# Fitting a nanobody to a universal stress protein

A phenylalanine at the end of a helix stands out on this target, a universal stress protein from Pseudomonadota. The starting nanobody meets that one ring with both framework and CDR residues.

Target: MRTSTSRILFTTDLSKNSTYALHHAVSLAKSTGARLHILHVAEPMSEDARITMRLFFQDEAARETALRTRGEYIKAELDERQTAFWPTVAEENQSVRAQIDSIDVVEGHPAEVILRRSRELDCDLIVLGAHSHGFSQTFLGSVAKRVLRRATIPTLVVPYRPE

Starting nanobody: EVQLVESGGGLVQPGGSLRLSCAASGRKVNLLAMGWFRQAPGKGRELVASIMGYRGFTYYPDSVEGRFTISRDNAKRMVYLQMNSLRAEDTAVYYCAALTRSSGEPKYYYWGQGTQVTVSS

Computed backbone of the complex, before any changes:
Amino acid sequence: MRTSTSRILFTTDLSKNSTYALHHAVSLAKSTGARLHILHVAEPMSEDARITMRLFFQDEAARETALRTRGEYIKAELDERQTAFWPTVAEENQSVRAQIDSIDVVEGHPAEVILRRSRELDCDLIVLGAHSHGFSQTFLGSVAKRVLRRATIPTLVVPYRPE
Amino acid sequence: EVQLVESGGGLVQPGGSLRLSCAASGRKVNLLAMGWFRQAPGKGRELVASIMGYRGFTYYPDSVEGRFTISRDNAKRMVYLQMNSLRAEDTAVYYCAALTRSSGEPKYYYWGQGTQVTVSS
Repeated sequence: MRTSTSRILFTTDLSKNSTYALHHAVSLAKSTGARLHILHVAEPMSEDARITMRLFFQDEAARETALRTRGEYIKAELDERQTAFWPTVAEENQSVRAQIDSIDVVEGHPAEVILRRSRELDCDLIVLGAHSHGFSQTFLGSVAKRVLRRATIPTLVVPYRPE
Repeated sequence: EVQLVESGGGLVQPGGSLRLSCAASGRKVNLLAMGWFRQAPGKGRELVASIMGYRGFTYYPDSVEGRFTISRDNAKRMVYLQMNSLRAEDTAVYYCAALTRSSGEPKYYYWGQGTQVTVSS
């Protein structure tokens, strides 16, 4: 019995670990011909951050503009990181850039959004980093743990390997 | 960690001008907003200017609108406050502050140590 990989959901927390993991997702997309979806989940603002936002923007219209601008700013960063990423990719894998079907930011709790988007996009593989700031290959971050416990499709967790 | 360091404070006569600078250093972090706050003796900390997003949306409370201007230089990681037509009631310690995005950042906000502005007749 043969399994195929046709739609990969790659998730990034905009860290160096995620950039390393993206190289692996690109390699997989090259070897399988799969379509690639790139997702960043923007966590809801903490209560402390929301209180601080009210200090910076003191009327409701200004706060509504600030919240909309937050989403646009995060999307712009994701797009800039993609632009900066592709020059670092080996020549043999450059064609994968045309296999990317979406580059999206979605607000919400990371594991919930990752699982929901994998279903909405009909993905058959999830790729994510093991830990956003971790140096131990034996520990999983909370997002990776939560996704692994609930995912109904194969999930690849990429440990960060500095040098 | 982001570190914010203010400079440019000092003594100035009423009607005068000062330009405050805020240098961001340390870890490169994508900031959602930057702002200037002030605290006069016996009073709470109040906003005087903020700037947000890649398009530079600015916000000023009524007390300083038309007199103060916030600006930034992203290449130098600097934020400025131009203060014109200064009044005695503008006397305060001025603080630079930054609000980060919640995604991928360990902290959501940072404060500088402050710089004194004194407007004396």

The ring is target F56, with numbering sequential along each chain rather than by an antibody scheme. All structures here, and all verdicts on whether binding rises, falls or holds, are computed rather than measured. Substitutions are always in the binder, and each mutant is compared with the template, the best design so far.

## G104L

Problem: Binder G104, in CDR3, has no lasting contact with the target. What does leucine do here?

Solution: Predicted affinity increases, and G104L enters the template. The leucine finds no stable partner either, and binder A33 loses its contact with target F56, so the contacts leave the gain unexplained.

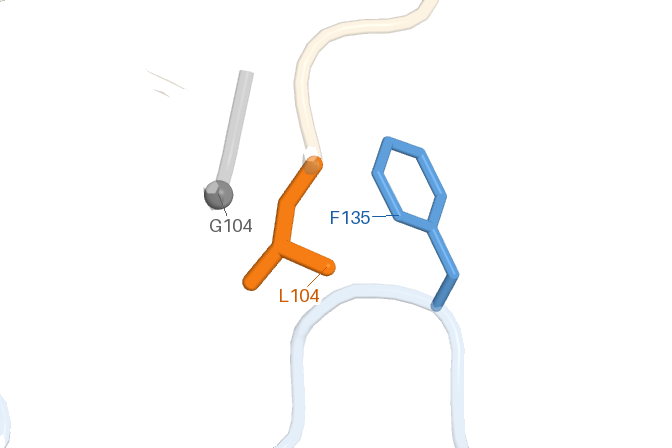
G104L near target F135, with the old binder laid onto the new pose, the old side chain gray, the new one orange and target residues blue. These views use one predicted model apiece and draw its polar contacts as dashes; a bond that most other predictions lack is treated as absent in the text.

## G35R

Problem: Binder G35, in CDR1, just grazes target F56. How does arginine fare?

Solution: The substitution is computed to be strongly unfavorable, and the template stays. No reliable pose emerges. A long, charged side chain probably finds neither room nor a polar partner beside the aromatic ring.

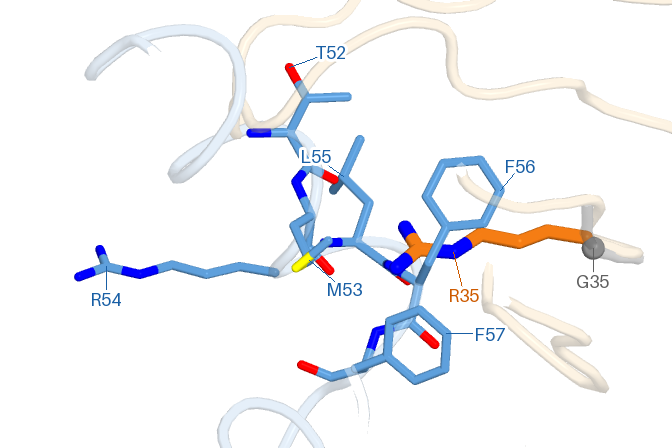
G35R laid onto the earlier pose, with target T52 through F57.

## G53S+F57E

Problem: In CDR2, binder G53 makes no regular contact, while binder F57 rests against target F57, A62 and T65. What follows from serine and glutamate?

Solution: Predicted affinity decreases, so neither is kept. The binding geometry becomes uncertain. Replacing a ring with a carboxylate on a largely nonpolar patch is a plausible cause, though the serine may contribute.

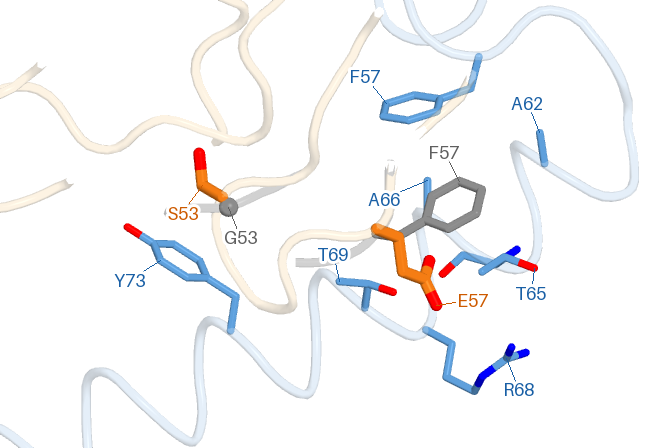
F57E and G53S laid onto the earlier pose, with target F57, A62, T65 and Y73 among the residues drawn.

## L32R+Y108N

Problem: Binder L32 in CDR1 lies against target R70, and binder Y108 in CDR3 covers target D48, A49 and T52. What happens with arginine and asparagine?

Solution: The pair is predicted to be very harmful and is dropped. The mutant cannot be placed with confidence. Binder R32 might repel target R70, and asparagine offers less packing surface than tyrosine, but these effects are not separated.

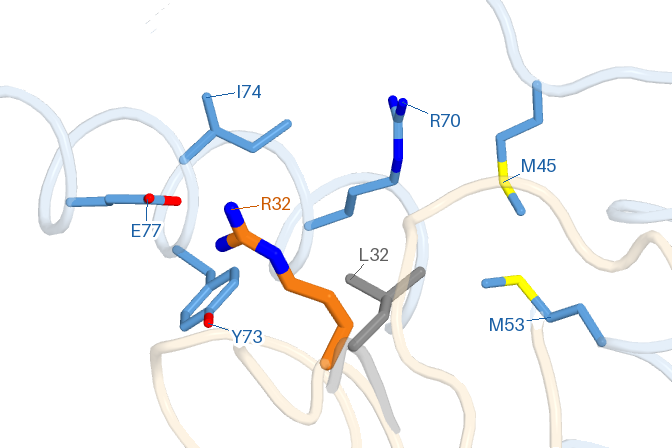
L32R laid onto the earlier pose, with target M45, M53, R70, Y73, I74 and E77.

## L31S+A33L+S50T+L99R

Problem: Binder L31 brushes target Y73, and binder A33 meets target F57. Binder S50 packs against target F56 and F57 and hydrogen-bonds to the F56 backbone, while binder L99 touches target T52, M53 and F56. How do the four substitutions fare together?

Solution: Predicted affinity decreases sharply, leaving the template as it is. There is no dependable pose to inspect. Added bulk at binder 33 and 50, or a charge at 99, could each disturb the greasy center of the site.

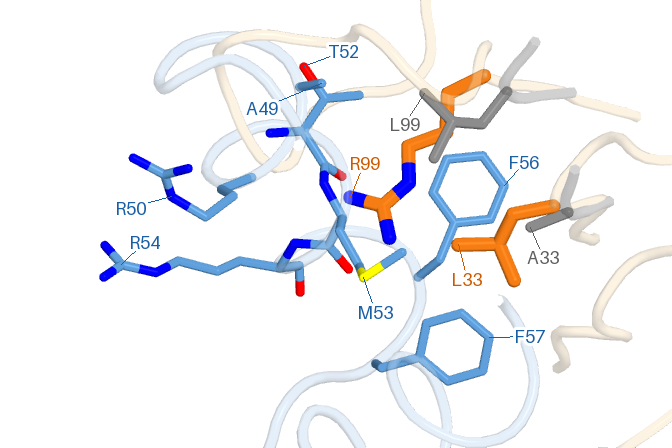
L99R and A33L laid onto the earlier pose, with target residues including T52, M53, F56 and F57.

## Y54F

Problem: Binder Y54, in CDR2, leans on target Y73. Does removing its hydroxyl matter?

Solution: The change is computed to be unfavorable, so tyrosine stays. The pose is no longer well defined. The hydroxyl may suit this partly polar edge of the site, although no specific hydrogen bond accounts for the result.

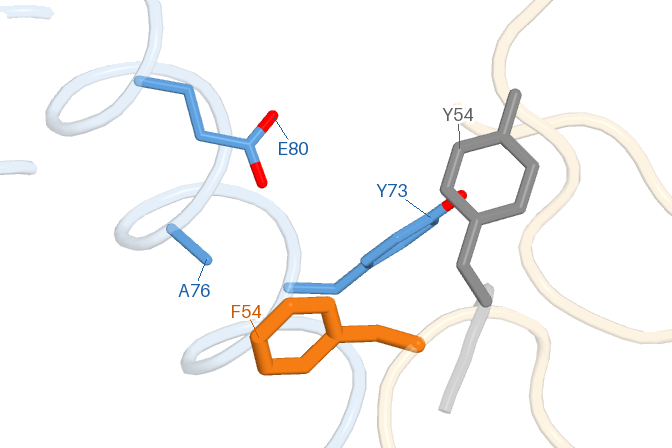
Y54F with target Y73, A76 and E80.

## N30S+G53I+K107E+Y108L

Problem: Binder N30 hydrogen-bonds to target E77, and binder Y108 covers target D48, A49 and T52. Binder G53 and K107 have no persistent partners. What is the net effect of changing all four?

Solution: The set is predicted to be helpful, and all four substitutions join the template. Binder L108 keeps target D48 and A49, while binder S30, I53 and E107 make no stable contacts. With contacts lost and none added at these positions, the gain has no evident cause, and no single substitution can claim it.

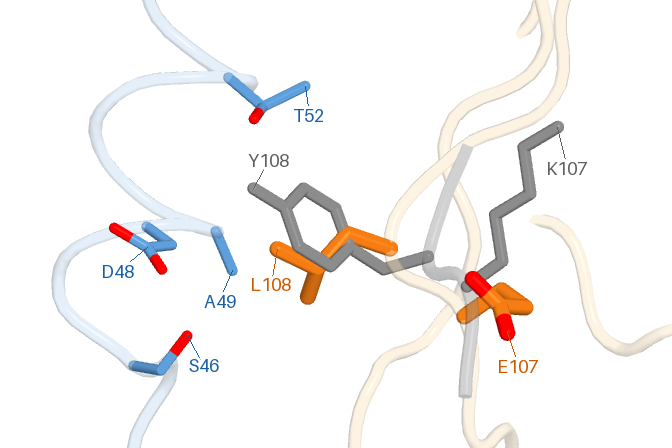
Y108L and K107E with target S46, D48, A49 and T52.

## G35D+Y109L

Problem: Binder G35 skims target F56, and binder Y109 in CDR3 rests on target T52. What do aspartate and leucine bring?

Solution: A large decrease in predicted affinity rules the pair out. No trustworthy pose is found. Both charges have now fared badly at binder 35, which suggests a cramped, nonpolar spot, though losing the tyrosine may also count.

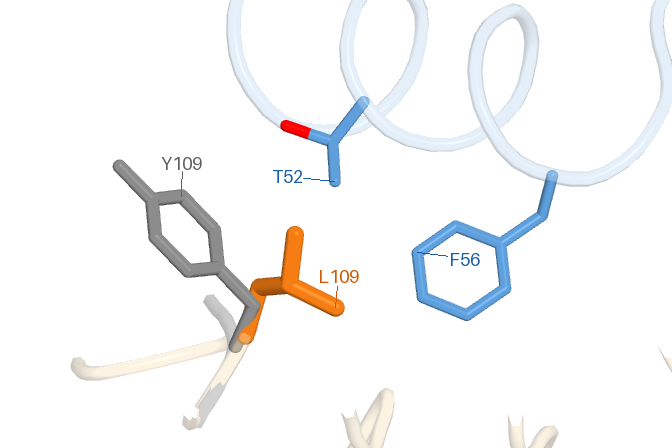
Y109L laid onto the earlier pose, with target T52 and F56.

## A33V+Y54F+R55G+S102Y

Problem: Binder A33 touches target F57, and binder Y54 now spans target T69, E72, Y73 and A76. Binder R55 forms a salt bridge with target E72, and binder S102 grazes target A49. Where does this combination lead?

Solution: It is computed to be unfavorable and is set aside. Binder V33 reaches target M53, F56 and F57, but binder F54 retains only target Y73, and binder G55 and Y102 have no lasting contacts. The lost salt bridge and reduced packing at binder 54 probably outweigh anything the valine adds.

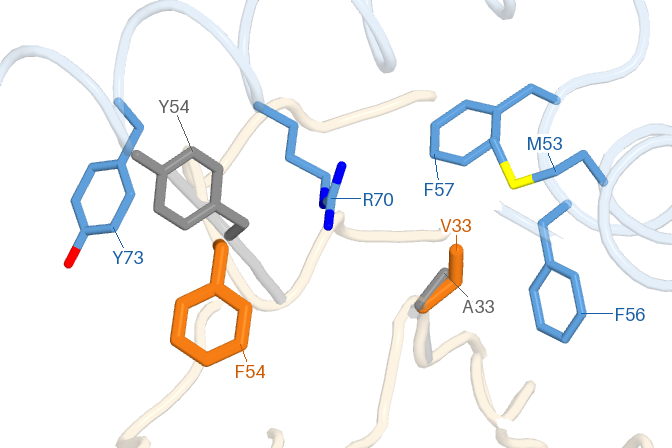
Y54F and A33V, with the old binder laid onto the new pose, beside target M53, F56, F57, R70 and Y73.

## L31I+G35R+Y59F+L108Y

Problem: Binder L31 and G35 lightly touch target Y73 and F56, respectively. Binder Y59 lies along target F57, Q58, D59 and A62, and binder L108 meets target D48 and A49. What should we expect?

Solution: This mutant is predicted to be severely harmful to binding, and the template stands. Its placement is unresolved. G35R alone was very unfavorable earlier and could explain the result, so we learn little about the other three.

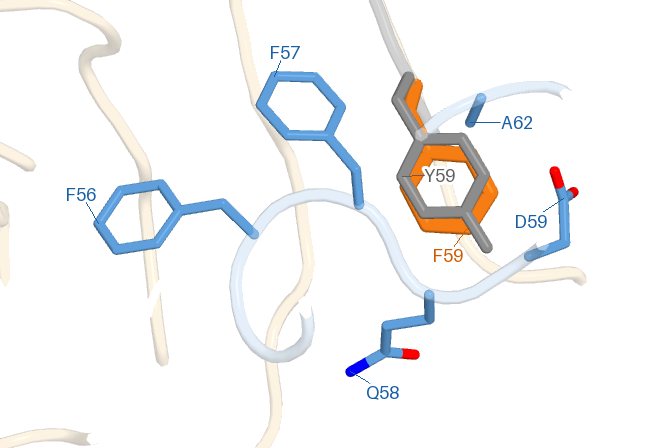
Y59F laid onto the earlier pose, with target F56, F57, Q58, D59 and A62.

## L31M+Y59I+A97F+A98L

Problem: Binder L31 brushes target Y73, and binder Y59 covers target F57, Q58, D59 and A62. In CDR3, binder A97 packs against target F56, which binder A98 only skims. How does this all-hydrophobic set perform?

Solution: Predicted affinity decreases steeply, and nothing is carried forward. The model settles on no convincing pose. Enlarging both alanines may crowd target F56, and isoleucine may cover the target loop less well than tyrosine.

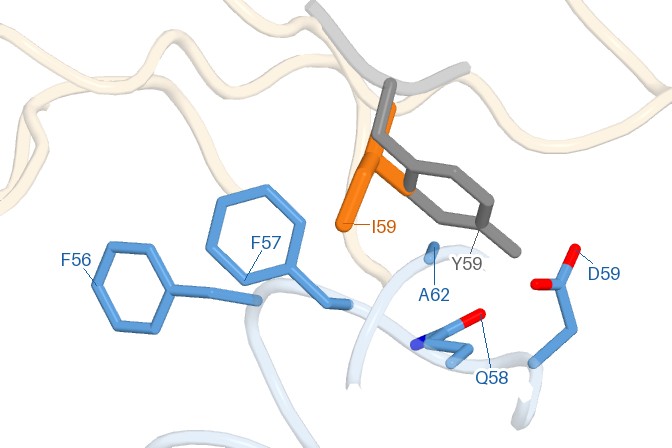
Y59I laid onto the earlier pose, with target F56, F57, Q58, D59 and A62.

## L32P+L99Y

Problem: Binder L32 contacts target R70, and binder L99 sits against target T52, M53 and F56. What changes with proline and tyrosine?

Solution: The pair is computed to be highly unfavorable and is discarded. Binder P32 loses target R70, and binder Y99 touches only target A49 and T52. Binder R101 gives up its packing on target Y73 and its salt bridge with target E77, and comes near the like charge of target R70. Binder S30 gains a hydrogen bond to target Y73, apparently too little to offset the disruption.

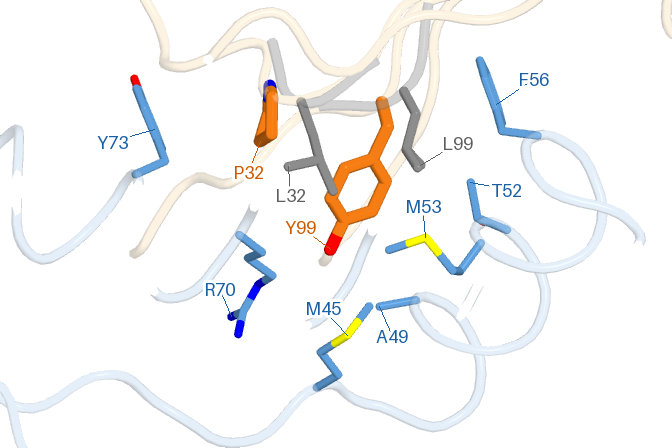
L99Y and L32P with target residues including A49, T52, M53, F56, R70 and Y73.

## M52F

Problem: Binder M52, in CDR2, nestles against target F57, A66 and T69. How does phenylalanine compare?

Solution: Predicted affinity decreases greatly, so methionine remains. The ring keeps those partners and adds target R70, so the contacts alone do not explain the loss. Perhaps the unbranched, flexible methionine fits where a rigid ring strains.

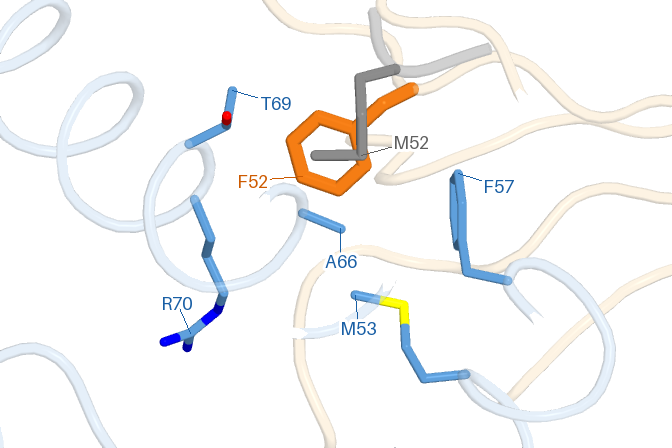
M52F with target M53, F57, A66, T69 and R70.

## S50D+M52I+Y54F+Y109K

Problem: Binder S50 hydrogen-bonds to the target F56 backbone, and binder M52 meets target F57, A66 and T69. Binder Y54 spans target T69, E72, Y73 and A76, and binder Y109 touches target T52. What results from replacing them all?

Solution: The combination is predicted to be very harmful and is not adopted. No credible pose is obtained. Y54F is already unfavorable alone, and a charge beside target F56 or branching at binder 52 could add to the cost.

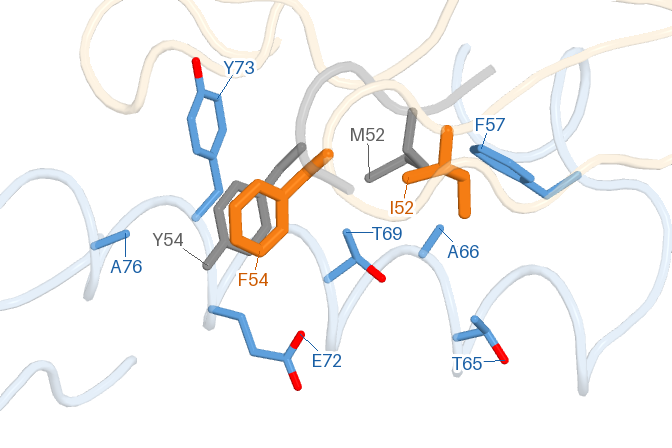
Y54F and M52I with target F57, T65, A66, T69, E72, Y73 and A76.

## K28G+A97L

Problem: Binder K28, in CDR1, has no regular target partner, and binder A97 contacts target F56. What do glycine and leucine do?

Solution: Predicted affinity increases, and both enter the template. Binder G28 makes no stable contact, while binder L97 touches target T52 as well as F56. Binder A33 shifts from target F57 to F56, binder M52 gains target M53, and binder S30 hydrogen-bonds to target Y73. Binder L99 lets go of target F56, and binder L108 of target D48. Leucine plausibly fills space beside the ring, though its effect is not isolated from K28G.

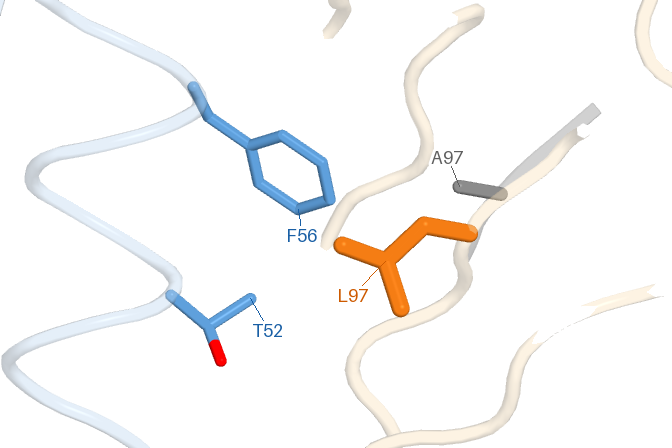
A97L with target T52 and F56.

## What the target asks of a binder

The best design overall carries K28G+N30S+G53I+A97L+G104L+K107E+Y108L. Its predicted affinity is far above that of the starting nanobody, with moderate confidence in the modelled interface.

Final nanobody: EVQLVESGGGLVQPGGSLRLSCAASGRGVSLLAMGWFRQAPGKGRELVASIMIYRGFTYYPDSVEGRFTISRDNAKRMVYLQMNSLRAEDTAVYYCLALTRSSLEPELYYWGQGTQVTVSS

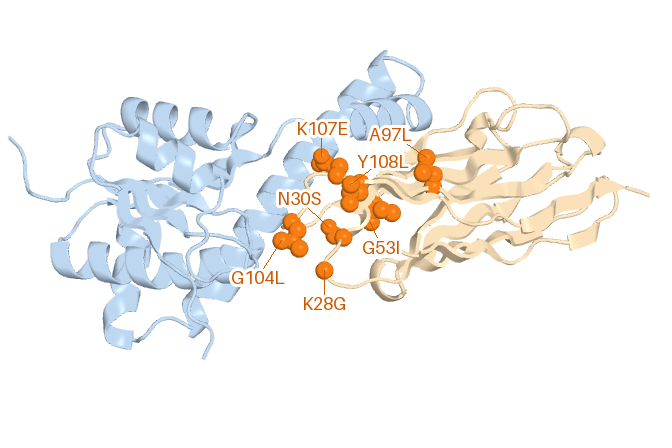
The whole final complex, with the target pale blue, the binder pale orange and side chains that differ from the start as orange spheres.

The predictions favor a snug, mostly nonpolar enclosure for target F56 and F57. Binder A33, F37, L47 and L97 surround target F56, and the small, polar binder S50 bonds to its backbone. Aromatic binder F57 and Y59 cover target F57 and A62, flexible binder M52 reaches from target M53 to R70, and aliphatic binder L99 lies on target A49, T52 and M53.

At the rim, the favored design pairs charges: binder R55 with target E72, binder R101 with target E77, and binder E107 with target R70. Binder Y54 and S30 meet target Y73, and binder L32 packs against target R70. Binder L104 touches target H133, although neither it nor E107 shows its contact when first introduced.

The clearest things to avoid, according to the predictions, are arginine in place of binder G35 and phenylalanine in place of binder M52 or Y54. The combined mutants also argue, less directly, against other charges near the target's two phenylalanines and against replacing binder L32 or L99.